# Reshaping a minibinder against the DAC domain of DisA

The target is the DAC domain of the DNA integrity scanning protein DisA from Clostridium botulinum.

Target sequence: DKELMNILKIMAPGTPLREGLENILRAKTGGLLILGDSDQILKLVDGGFKINSEYSPSYVYELAKMDGSIVLSSDLKKILCANAQLIPDSSIPTFETGTRHRTADRVAKQTGAIVIAISQRRNIITVYKGGIKYVLRDS

Starting minibinder: DEQEEIDDRIVRRVERKIERYRQGRATEEEFEDLRHQIELYAMFAERNGNRRLARLLLRLLREHAEVAAARRAQ

Predicted complex (target, then binder):
């Protein structure tokens, strides 16, 4: 499956994205990241601290401490904003129980974007895309 | 306006963290980490032309330095 393989590729250990996610996990702040800058995605983003700067694992580590979500450009080279609220259509079904993970699942289903939720309590990284759920554990 | 409200929340978050340190409710490591956060936020505000937020954050960075210096003198 080409779609799944692409997700696994960008999430591979040693990639800049994976390094940033692991930094956030070690910071024990939790996190919510959406990968993409289409109009459909940006319509769901409410507020936020404007960043518009290059992606770096250290930047997302610090920005995740602000709560809310971090929006990355579709090519993963820029951080668009942080501390933003994602407002998906609440009628979209989800089996997730926590607010962060429910939001992530719904946004991923609504937009087709990759959405990543990081749980500090469970020490896991969960990836959502169009109804596919992928749990990464590296603690 | 709405952007200023968002920016003001950022400033208040930093102010509360400085105050926690003044009250002895934050570690030296947490307070030093705060310095990096303020520097980074100010840099992003500058890059995006948000001069108001940048000025506020730079003022807080100076306050941070003054608080840190006062603690070392004790």
């Amino acid at each position: 499956d080409k779609e799944l393989m692409n997700i696994l590729k960008i999430m591979a250990p040693g990639t800049p994205l994976r390094e940033g996610l692991e930094n956030i996990l070690r910071a024990k702040t939790g996190g919510l990241l959406i990968l993409g800058d289409s109009d459909q995605i940006l319509k769901l983003v409410d507020g936020g601290f404007k960043i518009n700067s290059e992606y770096s694992p250290s930047y997302v580590y610090e920005l995740a401490k602000m709560d809310g979500s971090i929006v990355l450009s579709s090519d993963l080279k820029k951080i668009l904003c942080a501390n933003a609220q994602l407002i998906p259509d609440s009628s979209i079904p989800t089996f997730e129980t926590g607010t962060r993970h429910r939001t992530a699942d719904r946004v991923a289903k609504q937009t087709g974007a990759i959405v990543i939720a990081i749980s500090q309590r469970r020490n896991i990284i969960t990836v959502y895309k169009g109804g596919i759920k992928y749990v990464l554990r590296d603690s | 306006d709405e952007q200023e409200e968002i920016d003001d929340r950022i400033v208040r978050r930093v102010e509360r963290k400085i105050e926690r340190y003044r009250q002895g409710r934050a570690t030296e490591e947490e307070f030093e980490d705060l310095r990096h956060q303020i520097e980074l936020y100010a840099m992003f505000a500058e890059r995006n032309g948000n001069r108001r937020l940048a000025r506020l954050l730079l003022r807080l960075l100076r306050e941070h330095a003054e608080v840190a210096a006062a603690r070392r003198a004790q």

Every structure here, and every verdict on whether binding rises, falls or holds, is computed rather than measured.

## 1. Gln3Glu, Arg13Lys and Arg47Glu

With Gln3Glu, Arg13Lys and Arg47Glu, the binder ranks far worse than the start. Arg47, on its second helix, hydrogen-bonds to target Ser53 and forms a salt bridge with target Glu54. Glutamate loses both and brings negative charge toward an acidic neighbour, a plausible source of the penalty. On the first helix, Glu3 gives up a faint contact with target Gly48, while Lys13 trades target Met66 for a salt bridge to Asp67. The start remains the best design so far.

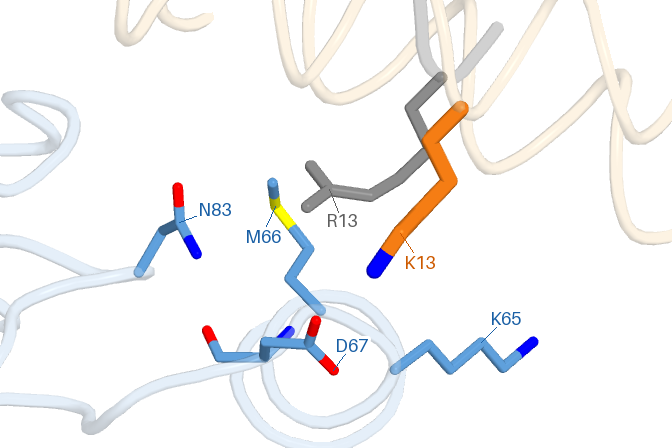
Arg13Lys near target Lys65, Met66, Asp67 and Asn83, with the old side chain gray, the new one orange and target residues blue. In every panel, a dashed line is a polar contact in that particular model; the text counts only contacts that most of the models share.

## 2. Arg13Lys, Gln37Val and Arg47Ala

The combination of Arg13Lys, Gln37Val and Arg47Ala is predicted to be neutral and is not kept. Alanine also loses the polar contacts of Arg47, but adds no negative charge. Lys13 reaches target Asp67 while staying against Met66, and Val37, on the second helix, touches target Met66 as well as Lys65. Gains and losses may be cancelling.

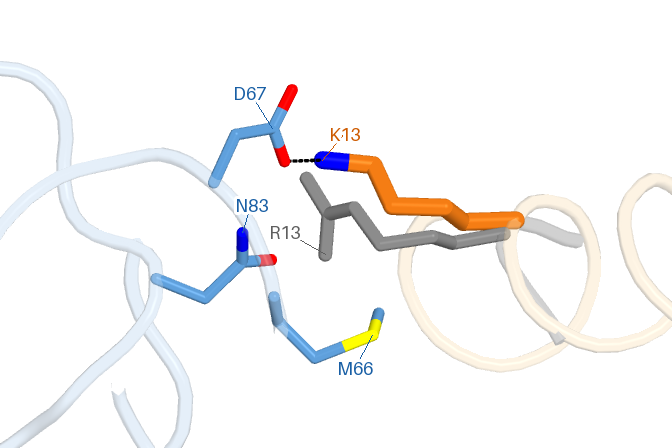
Arg13Lys beside target Met66, Asp67 and Asn83, with the old binder overlaid on the new pose.

## 3. Val14Ile, His36Arg and Gln37Val

A design carrying Val14Ile, His36Arg and Gln37Val scores far above the start and becomes the best design so far. His36 only grazes target Glu62, whereas the longer, positive arginine lies against it and forms a salt bridge, despite the like charge of target Lys65 nearby. Val37 shifts from target Lys65 to Met66, a natural partner for a nonpolar side chain. Position 14 has no lasting target contact before or after, so the second-helix pair is the likelier source of the gain. All three swaps carry forward.

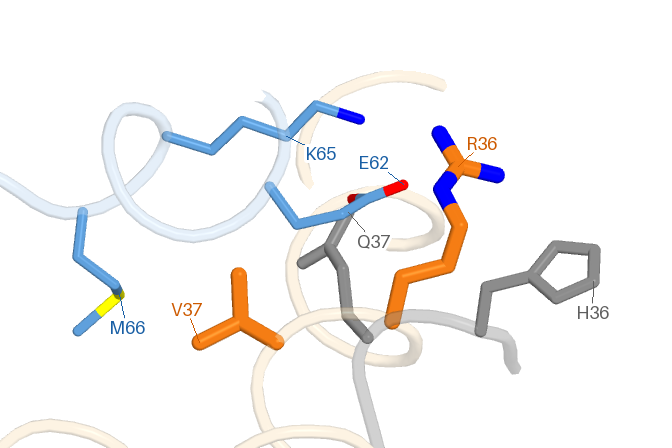
Gln37Val and His36Arg with target Glu62, Lys65 and Met66.

## 4. Ile10Asn, Arg13Ser and Tyr41Phe

Swapping in Ile10Asn, Arg13Ser and Tyr41Phe leaves the ranking about level, so design 3 stays. Asn10 keeps contact with target Phe49 and adds a hydrogen bond to the Gly48 backbone, while the short Ser13 loses arginine's bond to target Asn83. On the second helix, Phe41 retains tyrosine's partners, target Phe49 and Leu63, and adds Ile51 and Met66. This hydrophobic patch appears to accept a ring without the hydroxyl.

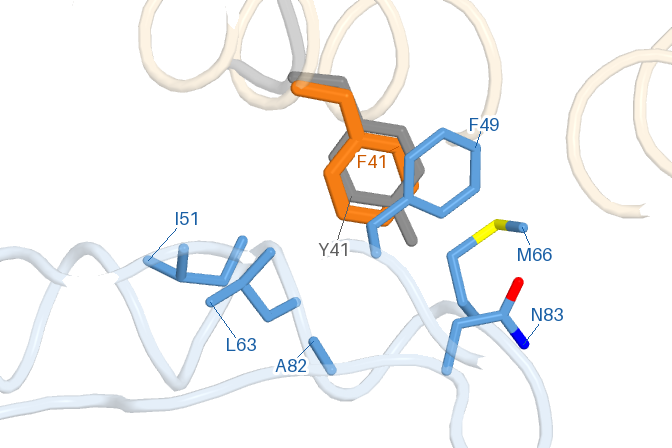
Tyr41Phe among target Phe49, Ile51, Leu63, Met66, Ala82 and Asn83.

## 5. Ile6Ala, Asp7Val, Leu58Gln and Arg72Gly

Together, Ile6Ala, Asp7Val, Leu58Gln and Arg72Gly are predicted to be harmful and are dropped. Position 6 moves from target Gly47 to Gly48, and binder Ile10 loses touch with target Phe49. The other swapped positions do not steadily engage the target, so contacts explain little. The cost could lie within the binder's third helix, where glutamine replaces a hydrophobic leucine and glycine, a poor helix former, replaces arginine.

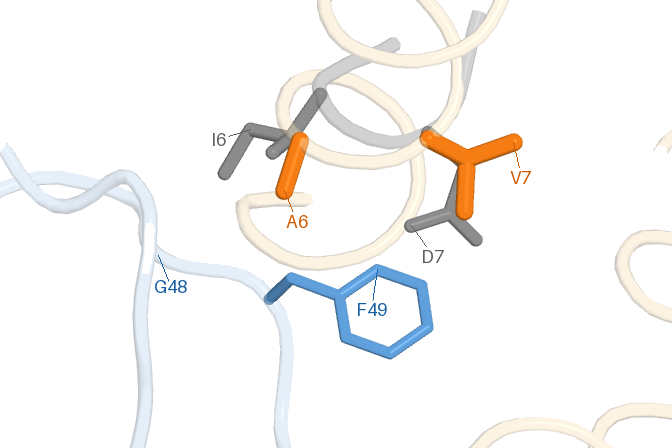
Ile6Ala and Asp7Val near target Gly48 and Phe49, with the old binder overlaid on the new pose.

## 6. Arg36His, Val37Gln and Glu46Arg

The design with Arg36His, Val37Gln and Glu46Arg ranks far worse than design 3 and is discarded. Returning to histidine removes the salt bridge to target Glu62, and returning to glutamine exchanges contact with target Met66 for a light brush against Glu62 and Lys65. Position 46 stays off the interface. Since Ile14 is still present, this supports the idea that positions 36 and 37 drive the earlier gain, though it cannot separate them.

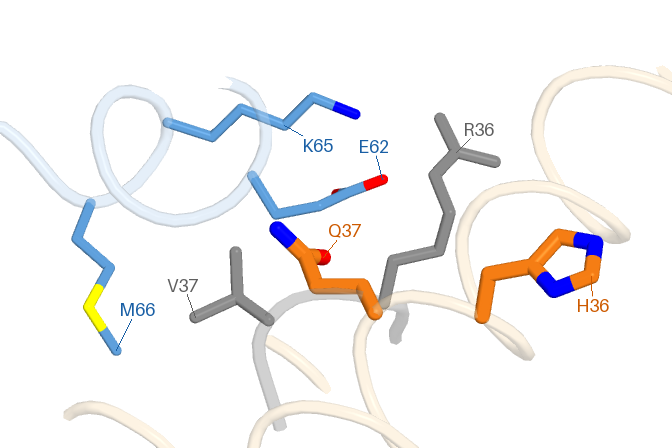
Val37Gln and Arg36His with target Glu62, Lys65 and Met66.

## 7. Asp7Ala, Phe44Leu, Glu46Arg and Arg47Ser

As a set, Asp7Ala, Phe44Leu, Glu46Arg and Arg47Ser are predicted to be harmless, without displacing design 3. Leu44, on the second helix, loses target Ser53 but still covers Phe49, Ile51 and Tyr59, suggesting that a sizeable aliphatic group can do much of the ring's job. Ser47 gives up arginine's links to target Ser53, Glu54 and Tyr59. Positions 7 and 46 have no regular target partner, and tolerance of Arg46 here makes it a less likely culprit in design 6.

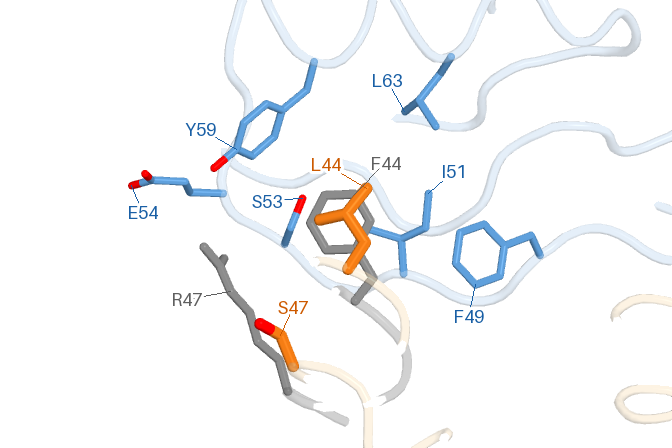
Phe44Leu and Arg47Ser with target Phe49, Ile51, Ser53, Glu54, Tyr59 and Leu63.

## 8. Ile6Leu, Tyr41Val and Asn48Gln

Introducing Ile6Leu, Tyr41Val and Asn48Gln is predicted to be strongly deleterious, and design 3 stands. Leu6 still rests on target Gly47, and Gln48 still bonds to the target backbone at Ile51, adding Lys50. The clearest loss among the three is at position 41, where valine touches target Phe49 but no longer reaches Leu63. An underfilled hydrophobic patch is a reasonable inference, although fitting in the longer Gln48 could also carry a cost.

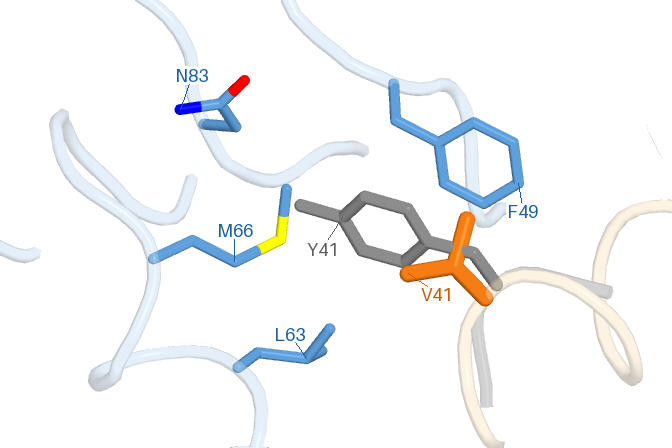
Tyr41Val beside target Phe49, Leu63, Met66 and Asn83.

## 9. Arg13Lys, Arg47Ser and Ala69Arg

With Arg13Lys, Arg47Ser and Ala69Arg, the binder scores below the best design so far, and the swaps are left behind. Lys13 preserves the hydrogen bond to target Asn83, and position 69 stays clear of the target. Ser47 again loses target Ser53, Glu54 and Tyr59. That is the obvious suspect, but design 7 tolerates the same swap, so either its cost depends on context or another swap contributes.

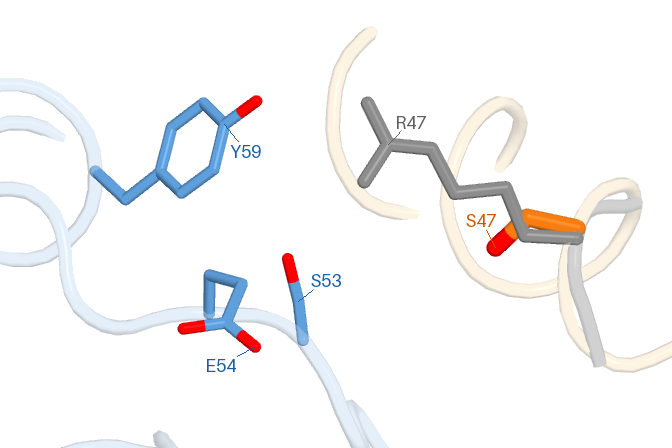
Arg47Ser with target Ser53, Glu54 and Tyr59.

## 10. Ile6Ala, Asp7Val and Leu53Ala

Combining Ile6Ala, Asp7Val and Leu53Ala gives a design that ranks slightly better, making it the best design so far. Val7 settles against target Phe49, offering the ring a nonpolar surface that aspartate lacks. Ala6 leaves target Gly47 and only skims Gly48 and Phe49, while Ala53, on the third helix, touches Phe49 more lightly than leucine does. Binder Gln3 gains hydrogen bonds to the target backbone at Gly48 and Lys50, perhaps because smaller side chains let the first helix adjust. Design 5 shares the first two swaps, which points to the differing third-helix swaps as the reason the outcomes diverge.

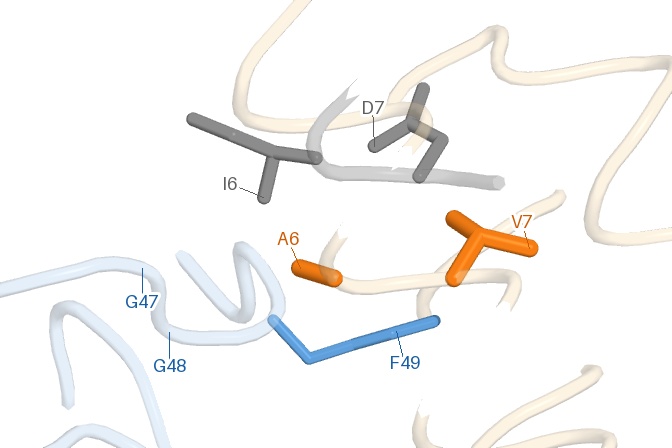
Ile6Ala and Asp7Val with target Gly47, Gly48 and Phe49.

## 11. Glu2Gln, Asp33Tyr and Arg36Asn

The swaps Glu2Gln, Asp33Tyr and Arg36Asn score about even with design 10 and are not adopted. Tyr33 and Asn36 surrender salt bridges to target Lys65 and Glu62, respectively. Gln2 loses a bond to the backbone of target Gly47 but removes a negative charge near target Asp46, which may compensate. These salt bridges look dispensable here, hinting that Val37 matters more than Arg36.

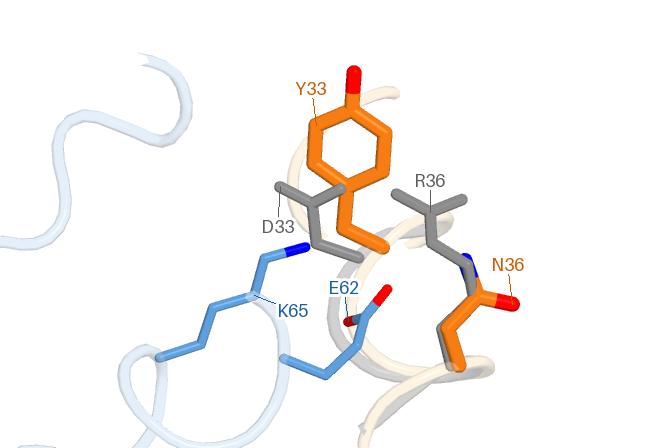
Asp33Tyr and Arg36Asn with target Glu62 and Lys65.

## 12. Ala45Phe, Arg47Trp and Asn48Ile

Adding Ala45Phe, Arg47Trp and Asn48Ile puts the score far below that of design 10, which stays. Beforehand, Ala45 just brushes target Phe49, Arg47 bonds to target Ser53, and Asn48 bonds to the target backbone at Lys50 and Ile51. The new complex is too uncertain for its contacts to be read. Isoleucine's side chain cannot make asparagine's hydrogen bonds, and the large rings may crowd the site, but neither explanation is established.

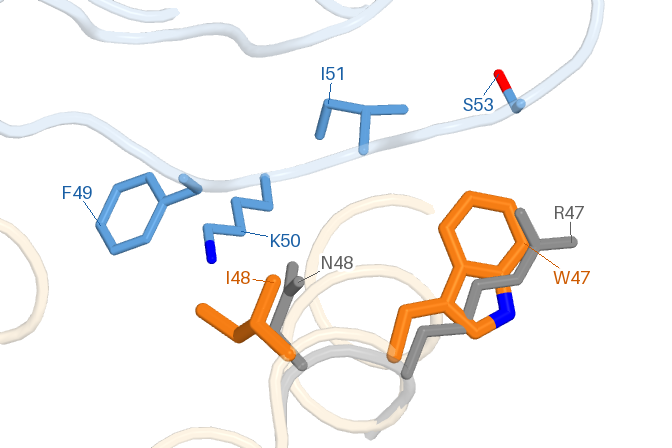
Asn48Ile and Arg47Trp near target Phe49, Lys50, Ile51 and Ser53, with the old binder overlaid on the new pose.

## 13. Gln3Glu, Ile10Leu and Arg47Ala

The predicted effect of Gln3Glu, Ile10Leu and Arg47Ala is neutral, leaving design 10 in place. Leu10 meets the same target residues as isoleucine: Phe49, Met66 and Asn83. Glu3 loses glutamine's bonds to the target backbone and Ala47 loses target Ser53, while binder Arg9 gains a possibly offsetting salt bridge to target Asp46. With Glu3 tolerated here and Lys13 in design 2, Glu47 becomes the likeliest problem in design 1.

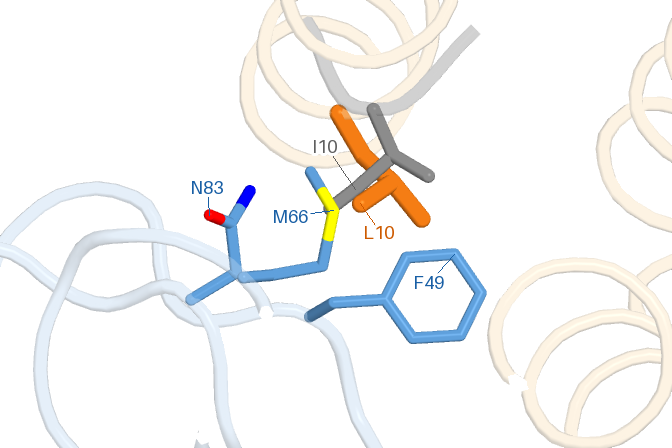
Ile10Leu with target Phe49, Met66 and Asn83.

## 14. Asp1Ser, Arg9Gln, Ile10Leu and Arg13Lys

Taken together, Asp1Ser, Arg9Gln, Ile10Leu and Arg13Lys are predicted to be slightly beneficial, and all are kept. Lys13 stays against target Met66 and hydrogen-bonds to Asn83, where arginine bonds to the Met66 backbone. Leu10 holds target Phe49 and Asn83 but lets go of Met66. Position 9 remains marginal to the interface, and position 1 outside it. No single contact clearly accounts for the small gain.

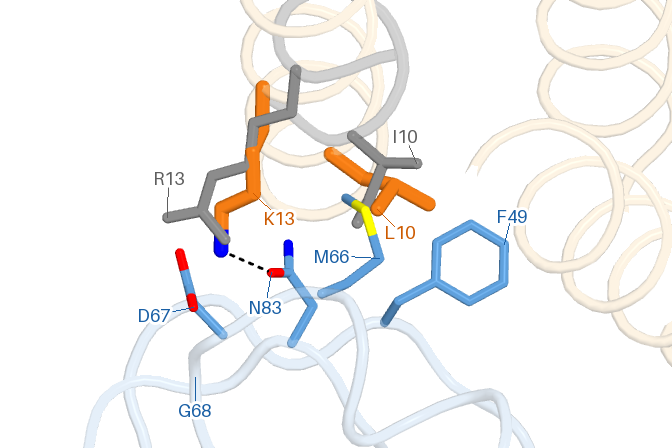
Arg13Lys and Ile10Leu with target Phe49, Met66, Asp67, Gly68 and Asn83.

## The resulting binder

Design 14 is the best overall, combining the swaps from designs 3, 10 and 14. It ranks far better than the start, and its interface is predicted with confidence.

Final sequence: SEQEEAVDQLVRKIERKIERYRQGRATEEEFEDLRRVIELYAMFAERNGNRRAARLLLRLLREHAEVAAARRAQ

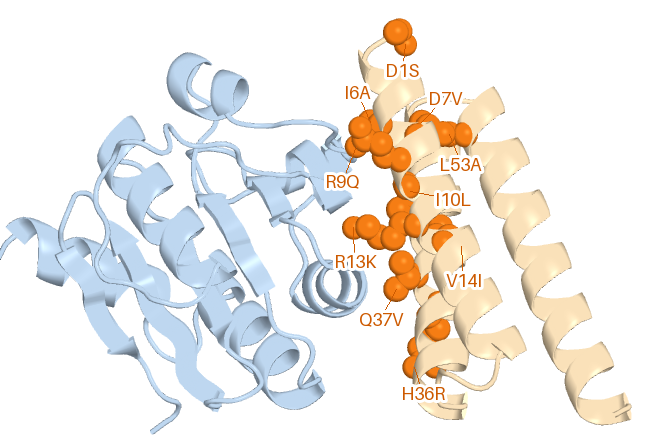
The whole final complex, with the target pale blue, the binder pale orange and side chains that differ from the start as orange spheres.

## What this target wants

The predictions favor a hydrophobic second-helix face over target Phe49, Ile51, Tyr59, Leu63 and Met66, supplied by binder Val37, Leu40, Tyr41, Met43 and Phe44. They lean toward valine over glutamine at 37 and an aromatic ring at 41, and accept phenylalanine or leucine at 44. Nonpolar binder residues at 7, 10, 53 and 57 surround target Phe49, though position 10 also tolerates asparagine.

Around that core, the favored design has amides at binder positions 3 and 48 bonding to the target backbone, and Lys13 reaching target Asn83. Binder Asp33, Arg36 and Arg47 pair with target Lys65, Glu62 and Glu54, respectively, although each pairing can be lost in some combination without a net penalty.

The predictions disfavor designs with an acid at binder position 47, a small side chain at 41, histidine and glutamine together at 36 and 37, or bulky hydrophobic residues across 45, 47 and 48. Each of these warnings comes from swaps made in groups, so it applies most firmly to the combinations tried.